# Minibinder design against Paenibacillus signal peptidase I

Target, signal peptidase I from Paenibacillus (possibly a single domain): MHDIAPLVAGWIDQRGRIELPSFGISMYPLIQQGNVSTFVKVSSEELRIGDVCLFITQQELMVAHRLRAIVTKDGETQYIFKGDTSYANDDPVPYKRIIGRFVRVNRNGVWLTPDHWKFRIFSWLAMHMPKWPGLMNRYIRSRWGHA

Starting binder, 81 residues: MSKLPDTPEALKAFEKYLEEVIEELEKSGHSQAEFFKEQLDEFRKTKDVYKTLKNIQDNLKDYSEKVYDIIEKMLQLYDFQ

Predicted complex (target, then binder):
Amino acid sequence: MHDIAPLVAGWIDQRGRIELPSFGISMYPLIQQGNVSTFVKVSSEELRIGDVCLFITQQELMVAHRLRAIVTKDGETQYIFKGDTSYANDDPVPYKRIIGRFVRVNRNGVWLTPDHWKFRIFSWLAMHMPKWPGLMNRYIRSRWGHA
Amino acid sequence: MSKLPDTPEALKAFEKYLEEVIEELEKSGHSQAEFFKEQLDEFRKTKDVYKTLKNIQDNLKDYSEKVYDIIEKMLQLYDFQ
Repeated sequence: MHDIAPLVAGWIDQRGRIELPSFGISMYPLIQQGNVSTFVKVSSEELRIGDVCLFITQQELMVAHRLRAIVTKDGETQYIFKGDTSYANDDPVPYKRIIGRFVRVNRNGVWLTPDHWKFRIFSWLAMHMPKWPGLMNRYIRSRWGHA
Repeated sequence: MSKLPDTPEALKAFEKYLEEVIEELEKSGHSQAEFFKEQLDEFRKTKDVYKTLKNIQDNLKDYSEKVYDIIEKMLQLYDFQ
């Protein structure tokens, strides 16, 4: 089985950025299915809580989720991500699994950044409202059916 | 889990992107045109998208933005979650 994540990581290392189409709903409404997101190389010193990053989970999935915590365990820095519509945090990952930081999304030909005021509100709700994932998943289900 | 599309349409699109890269490199006289011709010939025999992308990544050079954009479309045949 061939994993594309090393190819993506090598590409962003060389070009400094990559644009990828998304599949899934984990970062709804910021990143919607079929949108094209731009990710840039980011150093460990530049990472901030609330950033959205493309990374490889401990289950070897390449996902874009929101950074919720940075912790030190046994002298090693670990990063804890969570999808905005997920009910639980991802397992912690070291910096080497972080491929890039989200900087913008193309939706219907228009580029949107996370600094747009609507996304700042949605990002705050995703981080601080315990019922937000449930509300978003119910909305998504009612909007796109029971599948 | 990222998944390589394996339909005949996806393979044909991949081959077309390789042809487009070669055309652009030849127009600019870039030395890597022969490398990509070798990749195209090998892809036609094997239909191995992953191996072709890995060879390109392992031999990545400074290209024009247009060439980078075409190669990026080849990577965009994969989606992330």

All structures and outcomes here were computed, and none was confirmed by experiment.

## Binder helix 4 and the C-terminal tail

The first candidate combined p.Glu65Tyr and p.Asp69Trp in binder helix 4, where Glu65 had formed salt bridges with target Arg15 and Arg17, and Asp69 with Arg15. The pair likely made the binder much looser than the starting design, which remained the reference (the best design so far). No reliable pose emerged, so contacts could not explain the result.

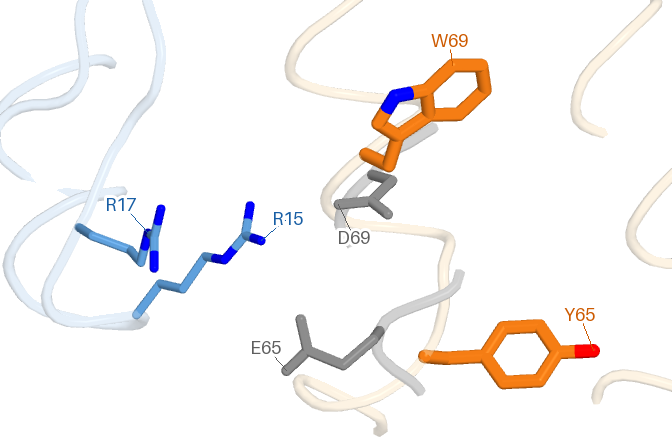
The p.Glu65Tyr and p.Asp69Trp sites near target Arg15 and Arg17, with old side chains gray, new ones orange and target residues blue. The close-ups each come from a single predicted structure, whose polar contacts are dashed; the text follows the consensus of the predictions, so the two can differ.

Next, p.Glu65Tyr was paired with p.Asp79Glu in the binder's tail, where Asp79 had rested against target Phe23. Predicted binding persisted essentially unchanged, and the reference stayed. Glu79 added contact with target Pro21, while Tyr65 found no steady partner and the salt bridges to target Arg15 disappeared. Those bridges seemed dispensable, which cast suspicion on Trp69 in the previous candidate, though it was never tested alone.

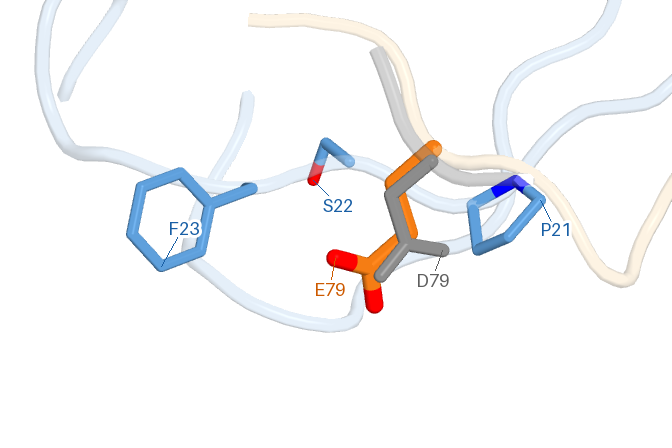
The p.Asp79Glu site with target Pro21, Ser22 and Phe23.

The substitution p.Ala13Lys, away from the interface in helix 1, came with p.Glu72Met. Binder Glu72 had packed against target Trp11 and Ile18, paired with Arg15 and hydrogen-bonded to the Glu19 backbone. The computed effect on binding was neutral, and neither was kept. Met72 retained only the packing, suggesting that a flexible carbon chain could do much of glutamate's job.

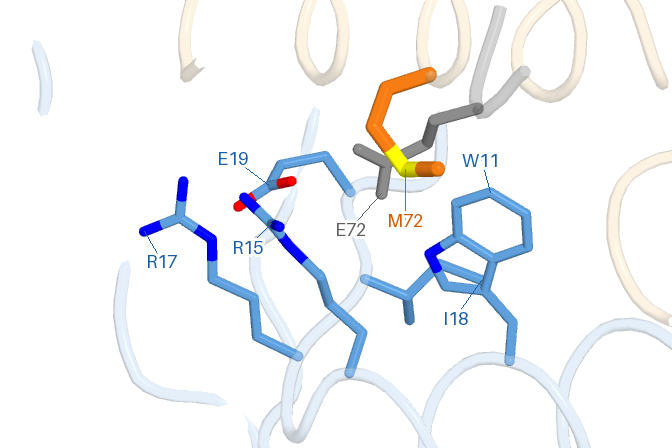
The p.Glu72Met site with target Trp11, Arg15, Ile18 and Glu19.

A single substitution, p.Asp79Pro, replaced the tail aspartate that touched target Phe23. In models of the complex, this variant bound far more favorably and became the reference. Pro79 lay along target Pro21, Ser22 and Phe23, and binder Phe80 gained a backbone hydrogen bond to Pro21, while several salt bridges to the target arginines were lost. Glu79 had brought similar contacts without a gain, so proline's rigid, nonpolar ring probably helped by holding the tail in a shape suited to the target strand.

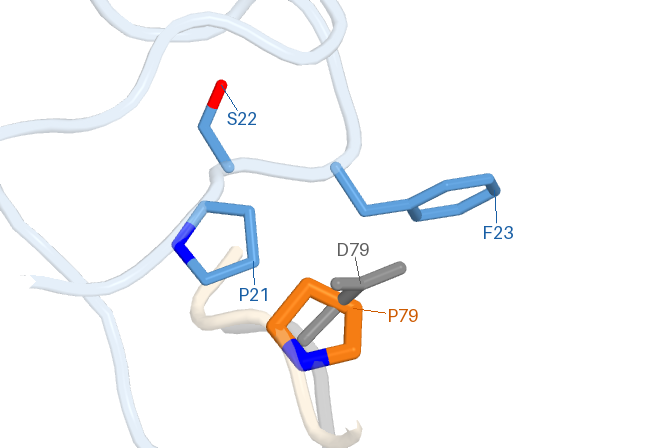
The p.Asp79Pro site with target Pro21, Ser22 and Phe23.

In the candidate with p.Lys3Met and p.Gln76Trp, binder Lys3 had touched target Met1, and Gln76 had lain against target Glu19 and Pro21, hydrogen-bonding to the Glu19 backbone. The pair rendered the modelled binder less sticky and was dropped. Trp76 preserved those contacts and reached target Val36, but Met3 had no steady partner and binder Ser2 lost its hydrogen bond to the target Met62 backbone. The added bulk brought no net benefit, though neither substitution could be blamed alone.

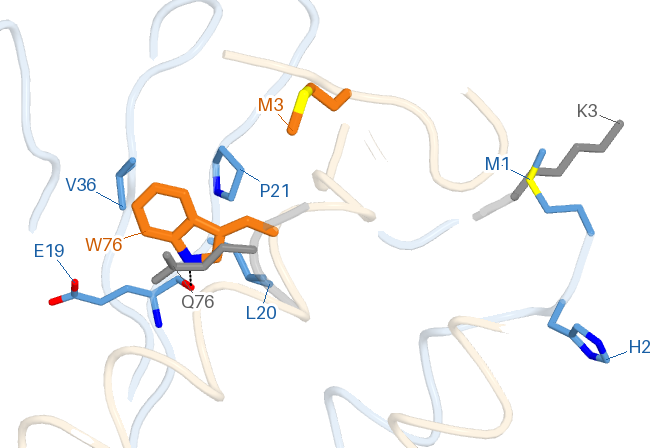
The p.Gln76Trp and p.Lys3Met sites with target Met1, Glu19, Pro21 and Val36.

## The face of the target helix

The next candidate carried p.Leu4Ser and p.Gln57Leu. Binder Leu4 had touched target Ile4, and Gln57, in helix 3, had lain against target Gly10. Predicted affinity went up, and both substitutions entered the reference. Ser4 made no lasting contact, whereas Leu57 packed against target Leu7 and Trp11. A nonpolar side chain on this hydrophobic helix face was the plausible source of the gain, although it was not isolated.

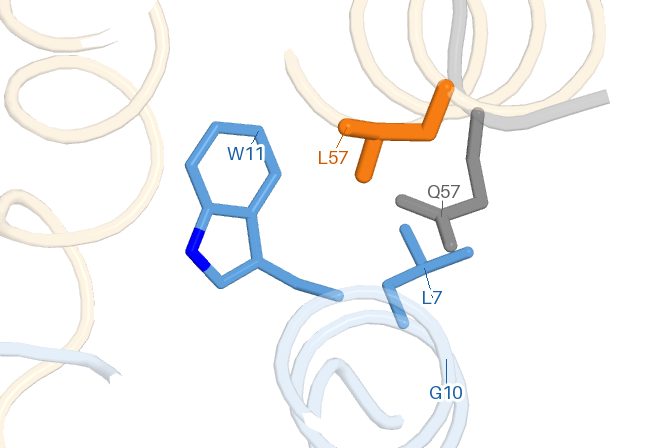
The p.Gln57Leu site with target Leu7, Gly10 and Trp11.

With p.Glu72Phe, an aromatic ring replaced the glutamate that touched target Trp11 and Ile18 and hydrogen-bonded to the Glu19 backbone. This likely made the binder much looser, and it was set aside. Phe72 touched all three residues but lacked the hydrogen bond, and binder Leu60 and Gln76 lost contact with target Trp11 and Pro21, respectively. Since methionine had been tolerated without that bond, the rigid ring probably disturbed the surrounding packing.

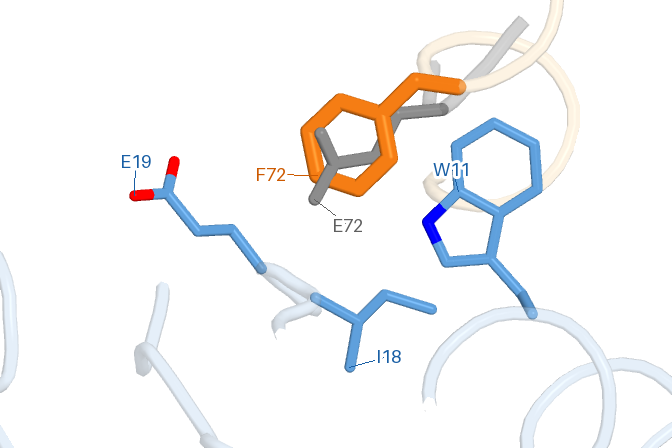
The p.Glu72Phe site with target Trp11, Ile18 and Glu19.

Another substitution there, p.Glu72Ile, came with p.Tyr50Gln in helix 3, where Tyr50 had covered target His2 and Leu7. Predicted binding deteriorated sharply, leaving the reference in place. Gln50 touched only target Asp3. Ile72 kept the packing but not the hydrogen bond, and binder Leu75 lost target Ile18. Either the missing aromatic cover or isoleucine's branched shape could have been responsible.

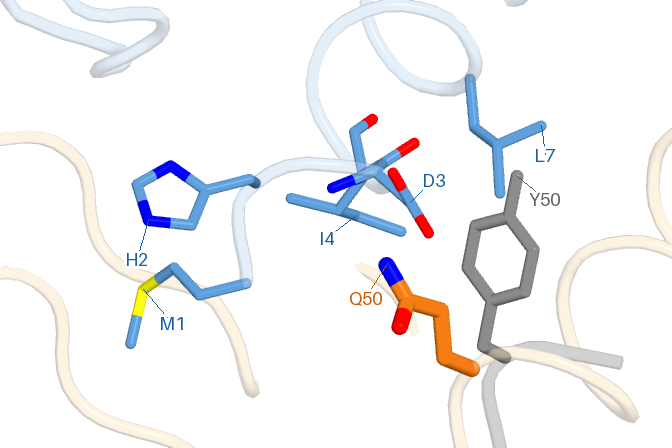
The p.Tyr50Gln site with target His2, Asp3, Ile4 and Leu7.

## The strand pocket and the helix beside it

The substitutions p.Tyr78Trp and p.Phe80Leu both fell in the tail. Binder Tyr78 had touched target Ile4, and Phe80 had filled a pocket lined by target Leu20, Pro21, Ser22, Ile31, Ser37, Phe39, Leu54, Met62 and Ala64. The computed effect on binding was strongly negative, and the pair was discarded. Trp78 still touched Ile4. Leu80 kept the backbone hydrogen bonds to Pro21 and Phe23 but no longer packed against Pro21, Ile31, Ser37 or Ala64, and binder Gln81 lost its backbone pairing. Leucine probably underfilled the pocket.

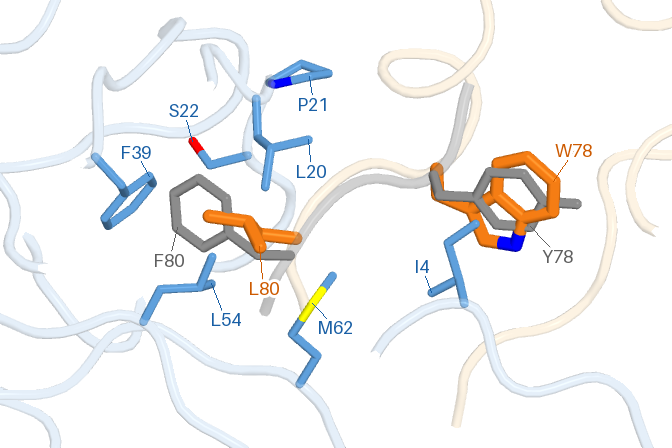
The p.Phe80Leu and p.Tyr78Trp sites with target Ile4, Leu20, Phe39, Leu54 and Met62.

At the binder's two ends, p.Met1Arg replaced a residue touching target Glu60, and p.Gln81Phe replaced one whose backbone paired with target Met62 and Ala64. The modelled variant bound far less favorably and was not kept. Arg1 found no steady partner. Phe81 gave up that pairing and reached into the pocket around target Leu20, Phe39 and Leu54, while binder Pro79 lost target Pro21 and Ser22. A second ring may have competed with Phe80 and shifted the tail.

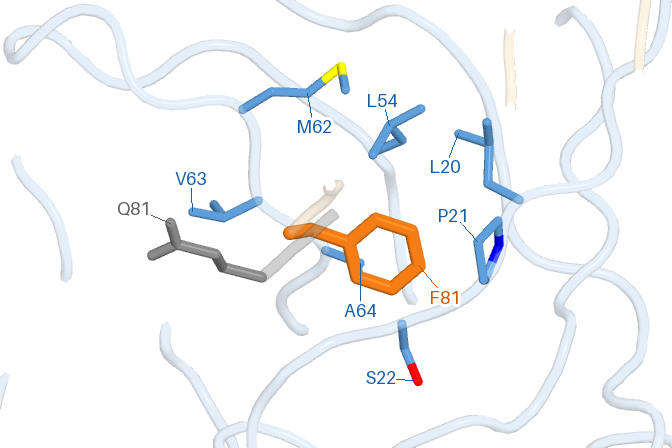
The p.Gln81Phe site with target Leu20, Ser22, Leu54, Val63 and Ala64.

Then p.Lys12Glu, at a helix 1 position with no steady target contact, accompanied p.Leu57Tyr, at the leucine packed against target Leu7 and Trp11. The pair left the binder much less sticky in prediction and was dropped. Glu12 stayed clear of the target. Tyr57 touched Gly10 and hydrogen-bonded to its backbone, but lost Leu7 and Trp11, and binder Leu60 also left Trp11. Tyrosine seemed too large for the space leucine had occupied.

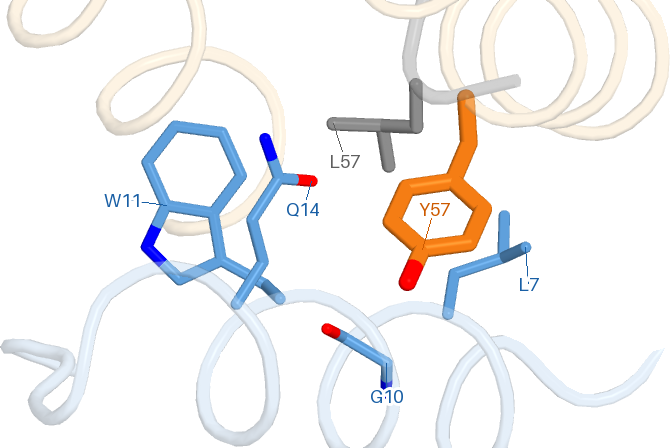
The p.Leu57Tyr site with target Leu7, Gly10, Trp11 and Gln14.

On its own, p.Phe80Gly removed the binder ring that sat in the strand pocket. Predicted affinity fell steeply, so Phe80 stayed. Gly80 made no steady contact, even through its backbone, and its neighbors Pro79 and Gln81 each lost part of their hold. The buried ring appeared to anchor the whole tail, and glycine's flexibility may have added to the cost.

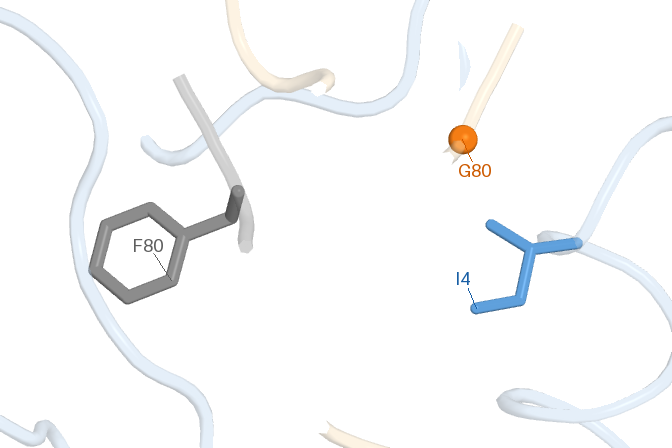
The p.Phe80Gly site and target Ile4, with the old binder laid onto the new pose.

## Around target Trp11 and Ile18

One candidate joined p.Lys54Ser and p.Tyr68Leu. Binder Lys54 had leaned on target Leu7, and Tyr68 on target Trp11 and Arg15. The binder was likely neither tighter nor looser, and the reference stood. Ser54 only grazed Leu7, Leu68 kept both of tyrosine's partners, and the backbone of binder Leu57 gained a hydrogen bond to target Gln14. Neither the lysine's length nor the tyrosine's ring seemed essential.

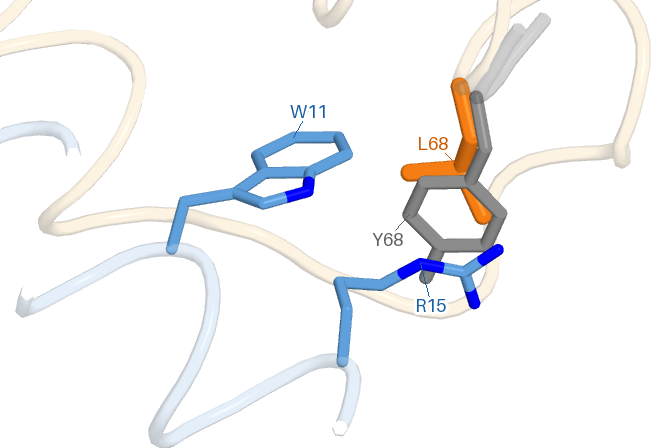
The p.Tyr68Leu site with target Trp11 and Arg15.

The pair p.Glu72Gln and p.Gln81Met altered the glutamate beside target Trp11, Ile18 and Glu19, and the terminal residue paired with target Met62 and Ala64. Predicted binding remained about the same, and neither was adopted. Gln72 preserved the packing and the hydrogen bond, suggesting that the charge was unnecessary. The Met81 backbone still paired with Met62, and traded Ala64 for a hydrogen bond to target Ser26.

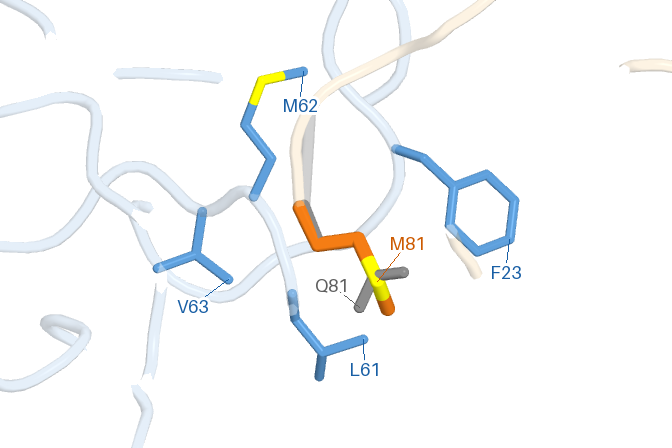
The p.Gln81Met site with target Phe23, Leu61, Met62 and Val63.

Next, p.Glu72Lys reversed the charge next to target Glu19, and p.Tyr78Phe removed the hydroxyl from the binder ring touching target Ile4. The computed effect on binding was negative, and both were discarded. Phe78 still touched Ile4. Lys72 kept its packing and exchanged the backbone hydrogen bond for a salt bridge with Glu19. That bridge brought no net gain, but the contacts did not reveal which substitution caused the decline.

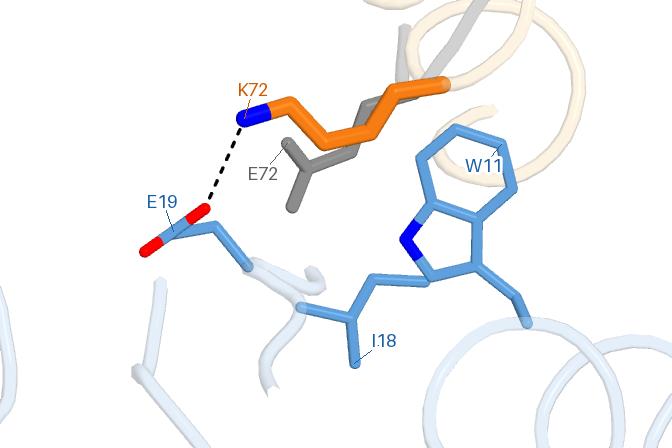
The p.Glu72Lys site with target Trp11, Ile18 and Glu19.

The substitution p.Asp6Gly, in a binder loop with no steady target contact, came with p.Leu75Phe in helix 4, where Leu75 had packed against target Trp11 and Ile18. The modelled variant bound more favorably and became the reference, carrying both forward. Gly6 stayed off the target, while Phe75 kept leucine's partners and also reached target Leu7 and Val8. The larger ring probably filled spare hydrophobic space, though a contribution from Gly6 could not be excluded.

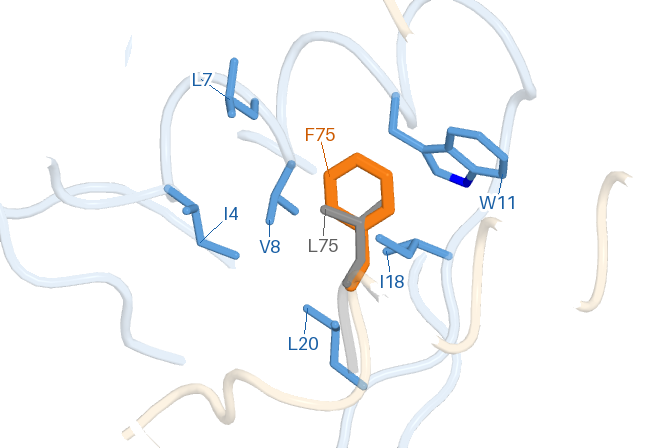
The p.Leu75Phe site with target Leu7, Val8, Trp11 and Ile18.

In helix 3, p.Leu53Trp enlarged a binder residue that had touched target Ile4. It rendered the modelled binder far less sticky and was not kept. Trp53 met target Leu7 instead, while binder Tyr50 lost Ile4, Lys54 lost Leu7, and Gln76 lost its packing on target Glu19. The bulky indole probably displaced its neighbors from the target.

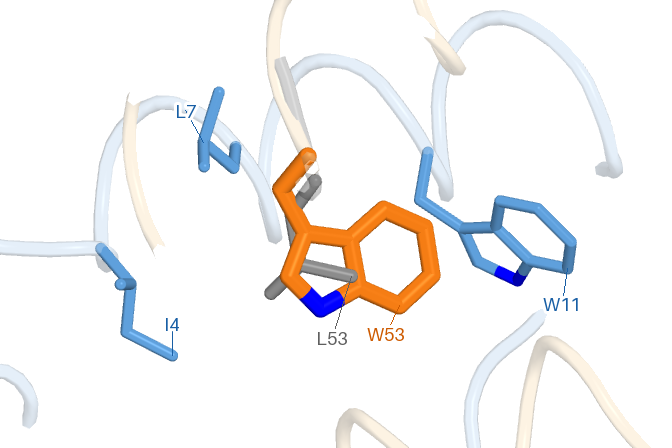
The p.Leu53Trp site with target Ile4, Leu7 and Trp11.

Together, p.Glu65Ala and p.Glu72Ser shortened the binder glutamate paired with target Arg15 and the one lying across target Trp11, Ile18 and Glu19. Predicted affinity went down, and the reference was retained. Ala65 had no steady contact and Ser72 only brushed Trp11, although binder Tyr68 gained a hydrogen bond to Arg15. Because Glu65 had been replaced before without net harm, lost packing at position 72 was the likelier cause.

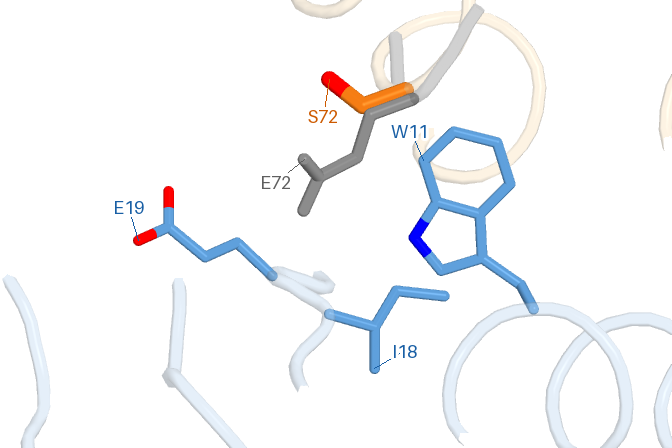
The p.Glu72Ser site with target Trp11, Ile18 and Glu19.

## What the target wants from a binder

The best design carried p.Leu4Ser, p.Asp6Gly, p.Gln57Leu, p.Leu75Phe and p.Asp79Pro. It had a confidently modelled interface and was predicted to bind far better than the start.

Final binder: MSKSPGTPEALKAFEKYLEEVIEELEKSGHSQAEFFKEQLDEFRKTKDVYKTLKNILDNLKDYSEKVYDIIEKMFQLYPFQ

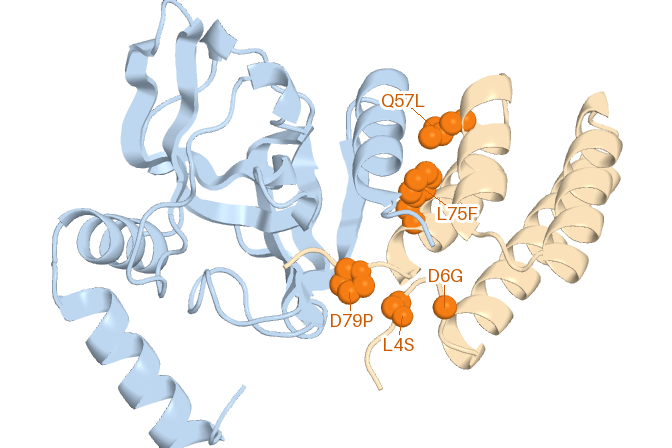
The whole final complex, with the target pale blue, the binder pale orange and side chains that differ from the start as orange spheres.

At the target's strands, the predictions favored a stiff binder tail with one buried aromatic ring: Pro79 against target Pro21 to Phe23, Phe80 in the pocket around target Leu20, Phe39, Leu54 and Met62, and residue 81 pairing with the target through its backbone. Candidates with a smaller residue at 80 or a second ring at 81 fared poorly.

Along the target helix, they favored fitted hydrophobic side chains over Ile4, Leu7, Val8 and Trp11, with binder Tyr50, Leu53, Leu57 and Phe75. Extra bulk suited position 75, but appeared to be something to avoid at 53 and 57.

At binder position 72, the predictions favored a long, unbranched side chain across target Trp11 and Ile18, such as glutamate, glutamine or methionine. Phenylalanine was disfavored, as were candidates containing isoleucine, serine or lysine there, although each of those carried a second substitution. Salt bridges to the target arginines appeared to matter less than close nonpolar packing.